# Side-chain swaps in a nanobody against glutamyl-tRNA amidotransferase

The target is glutamyl-tRNA amidotransferase from Gammaproteobacteria, possibly a single domain of it.

Target sequence: MTSSFKLDEDFEYFLEKFSTPFEQVPCSTETINRYKGKLPSRLLEYWREYGFCGFHDGLFWIVNPEDFEDIVDEWLSPTDILDHDIYHVFARNAFGDLFLWGEETGQKYKLSTSKGWIIEREGDPRPEHNSRIEWFFGGQTIDLHDIDDEDDNPLFEQCVKNLGALKSDEMFGFVPSLIAGGETKLENIHKVNIFVHLSLLAQFGQIEVLDKNALRKKAFGL

Starting nanobody, numbered sequentially along the chain: QVKLEESGGGLVQAGGSLRLSCAASGSILKFLFMGWFRQAPGKEREFVADIWIEDGAIYYADSVKGRFTIYRDNYKNTVYLQMNSLKPEDTAVYYCNALDNTSLRAYWGQGTQVTVSS

In silico complex, binder last:
């Protein structure tokens, strides 16, 4: 067996930063066939090679979109977003950010579930082109997915020390939730079931869709 | 704690150029976006330009489009604003800003004065 056939340079760079995957679940041929022509062929190649898996004690996950269909519906159905495309969660992180791929629009929406925000981007004019998904993985860093407390101390490593690494169905959730006025503090973080927690957050009815202008106004005023 | 430090302001003749720099004390890769606002005396603070870190998207206010260029150097954790064809109405204190991608905490620099004389 030769090691000469690595995946693309961007994914190899992602692996340098996030190390080897754990909790790997092989991707079945049935699952590949379900998403063929709907998601970039490069993402399906990642699934063939690594399956669905976690990285860095559960900080970042390549997920099976089928497992998140109900969550997508719960979070997006109060909006008009589902009128425009079909969206699939292809990645998530330890704190419940969900990375969506639209069949016609690519990376148009990201769910910041801890904040109750749906962050709207421009999307991709050619979502079937593999370069966008390659750049997505090449651009990921540990710091991008961590949360700092009010004193700028990163929280993920301490969560792992206190609560252990995450399993594929687990996340670090704030209790009380940040949506309900909870504080970004280590003692408020619990290891929770991701599907139960995200479903509960969706049900509290405080979801905002923020395009780039709205997000600037929210963060900095006008 | 992240700090943003602006430099490059000063006095310039109309039609001239300046380059502003905003250096972050930590990695800019953790930001959702970095950019610039400005505030002229007696006026409200207004958006100038920003760059969105994940996808590289760049946005300009209409008043500066075509004259100003924003770009970044991830290695130096710095964002630049090249200001060409400067006009007296560009006179303002220019503030660097950034938004943390995950906590959504907002950061501001202390500002740098740009004065464009007629």
């Amino acid at each position: 067996m030769t090691s000469s056939f690595k995946l693309d340079e961007d994914f190899e760079y992602f692996l340098e930063k996030f190390s080897t995957p754990f909790e790997q679940v092989p991707c079945s041929t049935e699952t590949i066939n379900r998403y063929k022509g709907k998601l970039p062929s490069r993402l399906l190649e990642y699934w063939r090679e690594y399956g669905f898996c976690g990285f860095h004690d559960g900080l970042f996950w390549i997920v099976n979109p089928e497992d998140f269909e109900d969550i997508v519906d719960e979070w997006l159905s109060p909006t008009d977003i589902l009128d425009h495309d079909i969206y699939h969660v292809f990645a998530r992180n330890a704190f419940g950010d969900l990375f969506l791929w639209g069949e016609e629009t690519g990376q148009k929406y990201k769910l910041s579930t801890s904040k109750g925000w749906i962050i709207e981007r421009e999307g991709d004019p050619r979502p079937e082109h593999n370069s966008r998904i390659e750049w997505f993985f090449g651009g990921q860093t540990i710091d991008l997915h961590d949360i700092d407390d009010e004193d700028d101390n990163p929280l993920f490593e301490q969560c792992v020390k206190n609560l252990g690494a995450l399993k594929s169905d687990e996340m670090f959730g704030f209790v009380p939730s940040l949506i309900a006025g909870g504080e970004t503090k280590l003692e408020n973080i619990h290891k929770v079931n991701i599907f139960v927690h995200l479903s509960l957050l969706a049900q509290f009815g405080q979801i905002e869709v923020l395009d780039k202008n709205a997000l600037r106004k929210k963060a900095f005023g006008l | 704690q992240v700090k943003l430090e602006e430099s490059g302001g000063g006095l310039v003749q109309a039609g001239g150029s300046l380059r502003l720099s905003c250096a972050a004390s930590g990695s800019i890769l953790k930001f959702l976006f970095m950019g610039w606002f400005r505030q002229a005396p007696g006026k409200e603070r207004e958006f100038v330009a920003d760059i969105w870190i994940e996808d590289g998207a760049i946005y300009y206010a209409d008043s500066v489009k075509g004259r100003f260029t924003i770009y970044r150097d991830n290695y130096k954790n710095t964002v630049y604003l090249q200001m060409n064809s400067l006009k007296p109405e560009d006179t303002a204190v220019y503030y660097c800003n950034a938004l943390d991608n995950t906590s959504l905490r907002a950061y501001w620099g202390q500002g740098t004065q740009v004065t464009v004389s007629s």

All structures and outcomes here are computed predictions, with nothing measured in the lab.

## Lys30Phe

The binder's Lys30, in CDR1, forms a salt bridge with target Asp148. With Lys30Phe, the nanobody is predicted to be a far poorer binder than the running best, here the starting design. The variant cannot be placed reliably on the target, so its contacts are unknown. The likely cost is the loss of a positive charge beside an acidic loop.

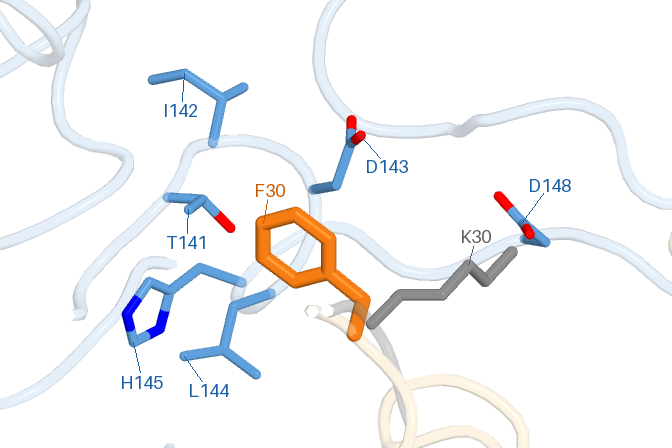
Lys30Phe laid onto the earlier design's pose near target Asp143, Leu144 and Asp148, with the old side chain gray, the new one orange and target residues blue. Here and below, any dashes link polar atoms that lie close in one sampled model; the text counts only contacts that most of the models share.

## Ala98Leu

Ala98, in the binder's CDR3, only grazes target Phe220. In the Ala98Leu variant, predicted recognition of the target is poorer than in the running best. No dependable pose emerges, but one possibility is that the site lacks room for leucine.

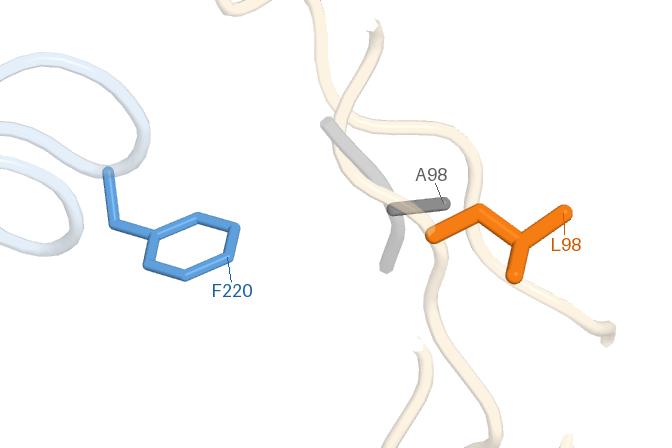
Ala98Leu beside target Phe220.

## Asp55Trp

The binder's Asp55, in CDR2, forms a salt bridge with target Lys212. The takeaway for Asp55Trp is that predicted binding holds about steady, and the swap is not kept. The tryptophan lies against target Arg121, binder Tyr59 loses its hydrogen bond to target Lys212, and CDR3 gains contacts with target Ile119 and Asp149. These gains may offset the lost polar pairings.

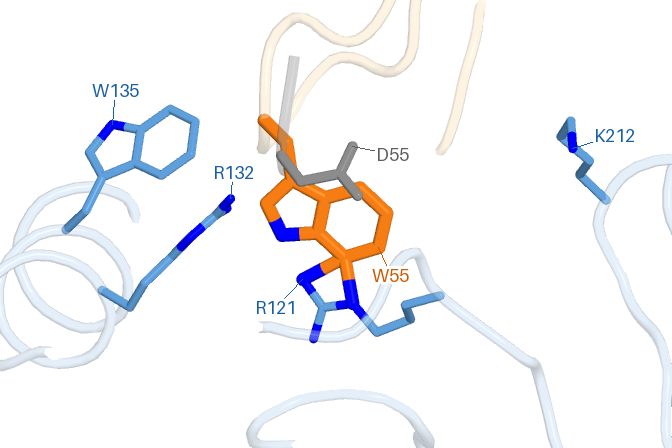
Asp55Trp with target Arg121, Arg132, Trp135 and Lys212.

## Gly56Ser, Ala57Ser, Leu99Tyr and Thr102Gln

In the binder's CDR2, Gly56 has no steady partner and Ala57 brushes target Lys212. In CDR3, Leu99 rests on target Leu215 and Ala219. Binder Thr102 hydrogen-bonds to the target backbone at Leu144 and Asp146 and packs against Asp146 and Ile147.

Following these swaps, the complex is predicted to be more stable, and all four enter the running best. Binder Ser57 gains a hydrogen bond to target Lys212, while Ser56 stays unengaged. Binder Tyr99 keeps only the contact with target Ala219, and Gln102 keeps threonine's packing without its hydrogen bonds. Bonds to target Glu122 and Lys110 also disappear. The new hydroxyl at position 57 may help, but no swap can be credited alone.

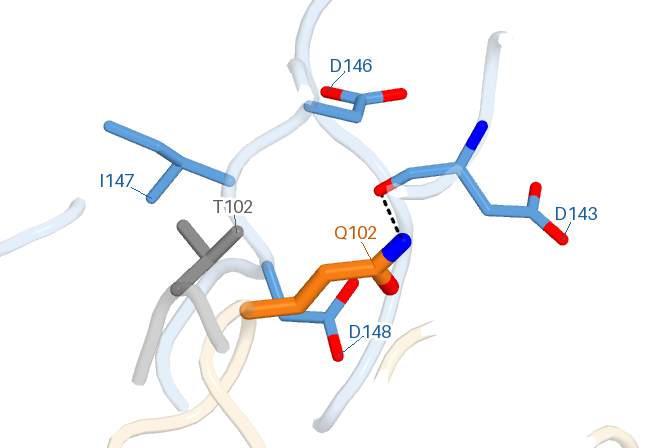
Thr102Gln near target Asp146, Ile147 and Asp148, with the old binder laid onto the new pose.

## Ala106Leu

The binder's Ala106, in CDR3, sits against target Phe220. The predicted binding outlook for Ala106Leu is positive, and the swap joins the running best. Leucine meets the same ring and probably buries more of its hydrophobic surface. Binder Gln102 and Ser103 also gain hydrogen bonds to the target backbone at His145 and Asp148, although some contacts with the target's Lys212, Leu215 and Arg216 drop away.

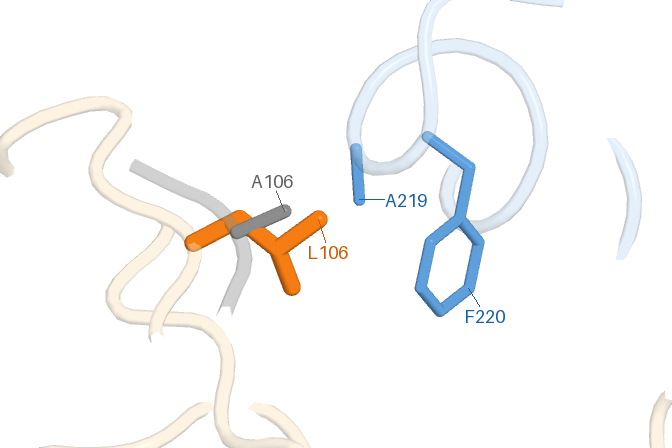
Ala106Leu with target Ala219 and Phe220.

## Asp50Glu, Asp55Tyr, Tyr59Arg and Tyr107Thr

In the binder's CDR2, Asp50 and Asp55 form salt bridges with target Arg216 and Lys212 respectively, and Tyr59 leans on both partners. In CDR3, Tyr107 hydrogen-bonds to target Asp152.

With these swaps, the nanobody is expected to be a poorer binder than the running best. The pose shifts. Binder Glu50 keeps the salt bridge, and Tyr55 reaches target Arg121, Glu122, Arg132 and the backbone of target Gln107. Binder Arg59 brings a positive charge close to target Arg216, while Thr107 has no lasting contact. Repulsion and the lost bond to Asp152 are plausible costs, though they cannot be separated here.

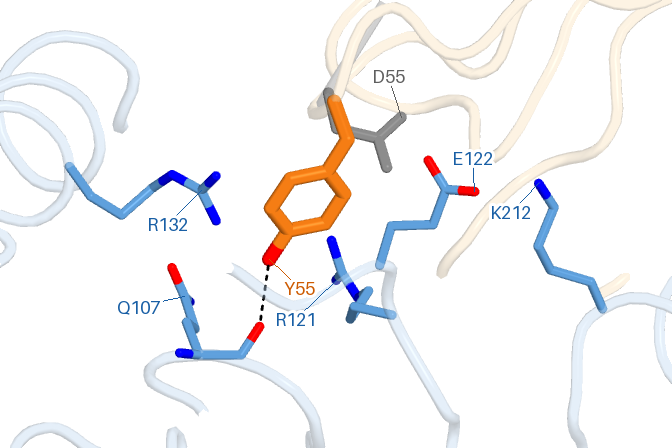
Asp55Tyr with target Gln107, Arg121, Glu122, Arg132 and Lys212.

## Arg105Lys

The binder's Arg105, in CDR3, forms a salt bridge with target Asp152, touches Glu150 and hydrogen-bonds to the Asp149 backbone. In the Arg105Lys variant, predicted recognition improves over the running best, and the swap is carried forward. Lysine keeps those contacts and adds a hydrogen bond to the backbone of target Glu150. Its compact charged tip may fit this acidic loop better than arginine's broad one.

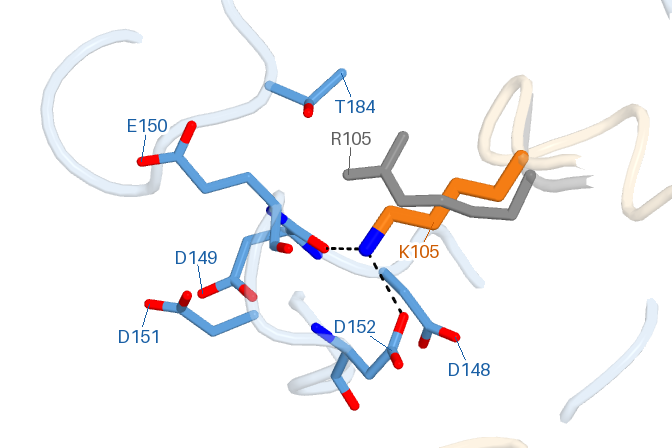
Arg105Lys with the target stretch from Asp148 to Asp152.

## Leu29Tyr, Lys30Leu, Phe33Trp and Tyr59Lys

In the binder's CDR1, Leu29 skims target Thr141 and Leu144, Lys30 engages target Asp143 and Asp148, and Phe33 rests on target Arg216, Ala219 and Phe220. In CDR2, Tyr59 hydrogen-bonds to target Lys212 and packs against it and Arg216.

The takeaway for this set is that predicted binding deteriorates sharply. Binder Trp33 adds a contact with target Leu215, but Tyr29 finds no steady partner. Binder Leu30 trades its salt bridge for packing against target Leu144, and Lys59 sits near the like charge of target Arg216. The charge changes are reasonable suspects, particularly as Lys30Phe also removes that salt bridge and fares badly.

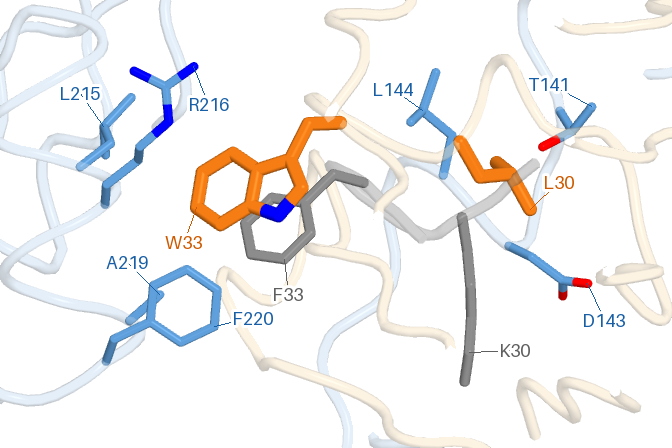
Phe33Trp and Lys30Leu with target Leu144, Asp148, Leu215, Arg216 and Phe220.

## Tyr107Phe

The binder's Tyr107, in CDR3, lies against target Asp152 and hydrogen-bonds to it. Following Tyr107Phe, the modelled complex is far less stable than with the running best. Phenylalanine holds no steady contact, and binder Gln102 and Ser103 lose their bonds to the target backbone at His145 and Asp148. Only a hydroxyl is removed, which suggests that its bond helps hold CDR3 along the acidic loop.

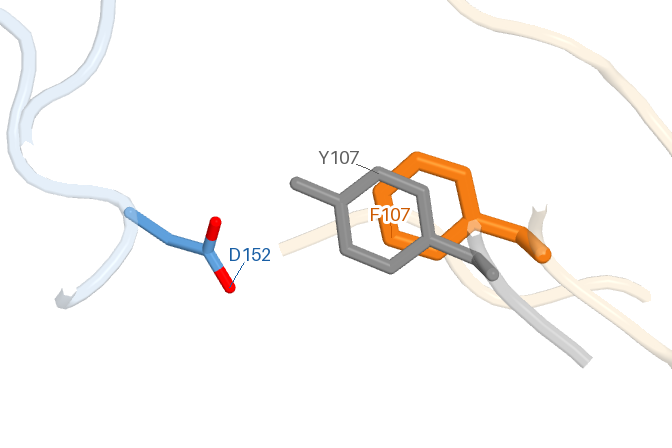
Tyr107Phe beside target Asp152.

## Gln102Asn

In the running best, CDR3's Gln102 hydrogen-bonds to target Asp97, Lys115 and the His145 backbone. The computed binding outlook for Gln102Asn is negative. Asparagine instead bonds to the backbone of target Asp146 and touches Ile147, while binder Ser103 and Lys105 lose bonds to the target backbone. With one methylene fewer, the amide probably cannot reach glutamine's partners.

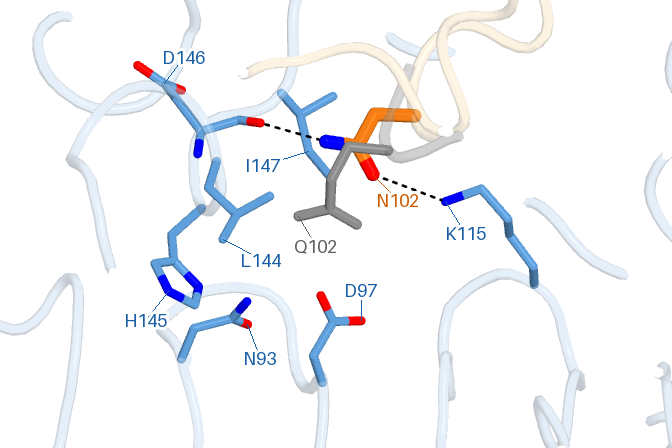
Gln102Asn with target Asp97, Lys115, His145, Asp146 and Ile147.

## Leu104Pro

The binder's Leu104, in CDR3, rests on target Lys115 and Trp117. With Leu104Pro, the nanobody is predicted to be roughly on par with the running best, which keeps leucine. Proline touches the same residues, although binder Lys105 loses some contact with target Asp149 and Glu150. A smaller nonpolar side chain appears sufficient here.

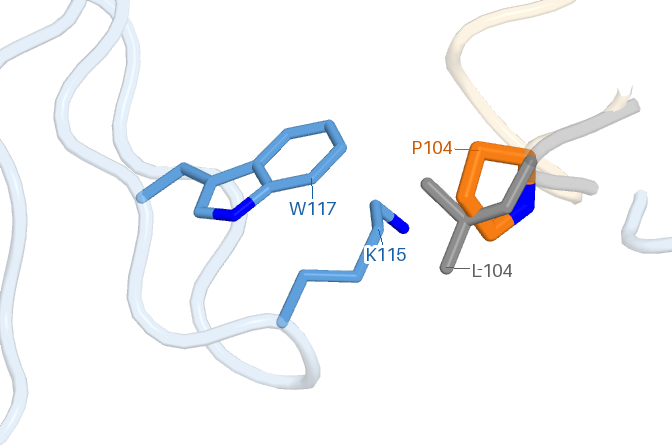
Leu104Pro with target Lys115 and Trp117.

## Asn101Gln

The binder's Asn101, in CDR3, makes only glancing contact with target Ser112, Lys115, Trp117, Ile119 and Leu215. In the Asn101Gln variant, predicted recognition is poorer than in the running best. Glutamine lightly brushes target Lys110, Lys115 and Leu144, which does little to explain the result. Binder Gln102 and Ser103 lose bonds to the target backbone, so the extra length may disturb the neighbouring residues.

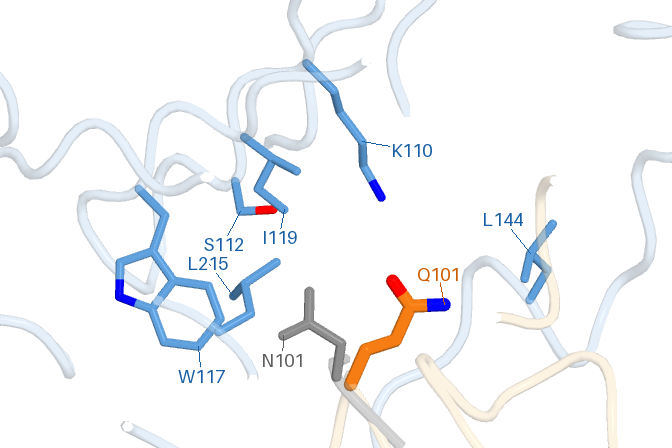
Asn101Gln with target Lys110, Ser112, Trp117, Ile119, Leu144 and Leu215.

## Asp50Leu

The binder's Asp50, in CDR2, pairs its charge with target Arg216. The takeaway for Asp50Leu is that predicted binding deteriorates greatly. Leucine still touches the arginine but cannot form a salt bridge, and binder Trp52 and Tyr59 lose packing against target Arg216 and Lys212 respectively. The arginine probably needs a countercharge when the binder covers it.

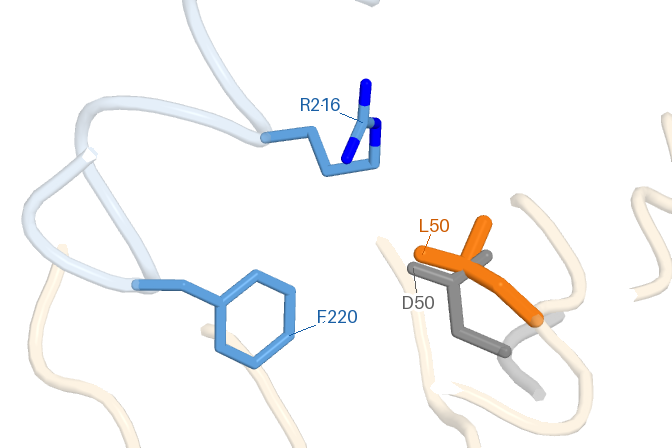
Asp50Leu with target Arg216 and Phe220.

## Leu32Trp, Ser57Gly, Asn97Phe and Leu104Met

The binder's Leu32, in CDR1, touches target Leu215, and CDR2's Ser57 hydrogen-bonds to target Lys212. In CDR3, Asn97 meets target Phe220, and Leu104 meets target Lys115 and Trp117.

Following these swaps, the complex is predicted to be less stable than with the running best. Binder Trp32 adds target Ile119, Phe97 stays on target Phe220, and Met104 exchanges target Lys115 for Lys218. Binder Gly57 loses serine's hydrogen bond, and Gln102 exchanges its bond to target Asp97 for one to the Asp148 backbone. The added bulk may not repay the altered polar contacts, but no single swap is isolated.

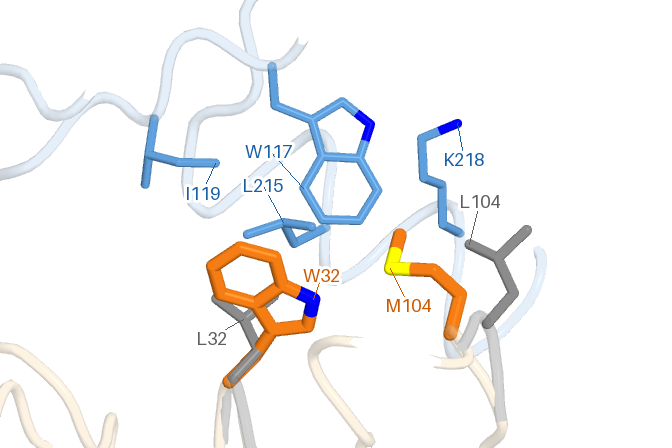
Leu104Met and Leu32Trp with target Trp117, Ile119, Leu215 and Lys218, the old binder laid onto the new pose.

## Trp52Glu

The binder's Trp52, in CDR2, spans target Lys212, Leu215 and Arg216. The predicted binding outlook for Trp52Glu is negative, and the running best stands. Glutamate forms a salt bridge with Lys212 but leaves the other two, and binder Tyr59 stops packing against that lysine. Another charge pair apparently cannot replace the broad ring's coverage of the helix.

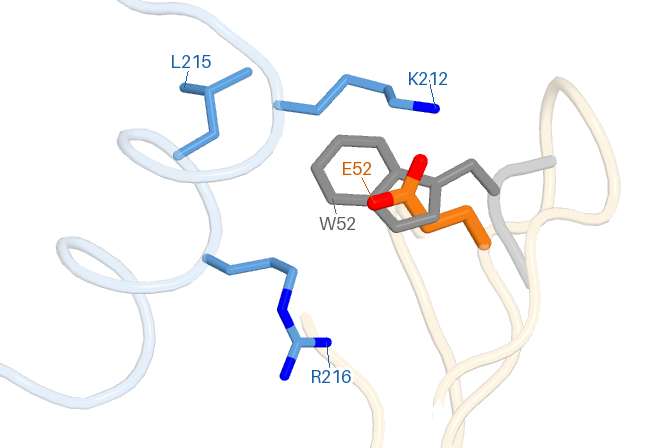
Trp52Glu with target Lys212, Leu215 and Arg216.

## The resulting design and what the target wants

The overall best carries Gly56Ser, Ala57Ser, Leu99Tyr, Thr102Gln, Arg105Lys and Ala106Leu. It is predicted to bind far better than the start, with a confidently modelled interface.

Final sequence: QVKLEESGGGLVQAGGSLRLSCAASGSILKFLFMGWFRQAPGKEREFVADIWIEDSSIYYADSVKGRFTIYRDNYKNTVYLQMNSLKPEDTAVYYCNAYDNQSLKLYWGQGTQVTVSS

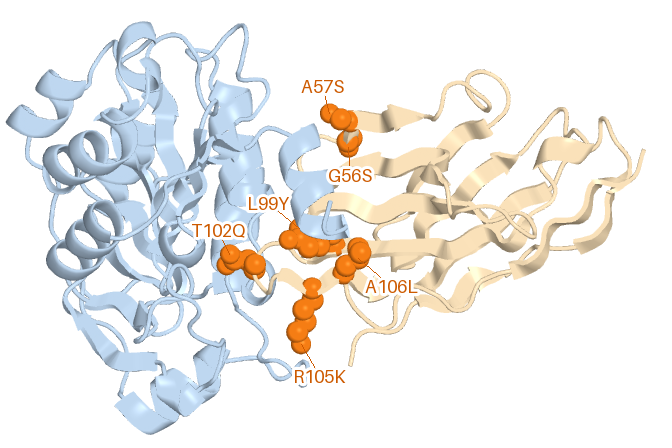
The whole final complex, with the target pale blue, the binder pale orange and side chains that differ from the start as orange spheres.

Along the target helix from Lys212 to Phe220, the predictions favor an acid at binder position 50, a broad aromatic at 52 and leucine over alanine at 106. Along the target's acidic stretch from Asp143 to Asp152, they favor lysines at binder positions 30 and 105, glutamine's reach at 102 and tyrosine's hydroxyl at 107. Binder positions 55 and 104 look more tolerant, accepting tryptophan and proline respectively.

The predictions most strongly disfavor making binder Lys30 or Asp50 hydrophobic, or removing the Tyr107 hydroxyl. They also argue against enlarging binder Ala98 or Asn101. A positive charge at binder position 59, beside target Arg216, looks worth avoiding too, though that evidence comes only from combined swaps.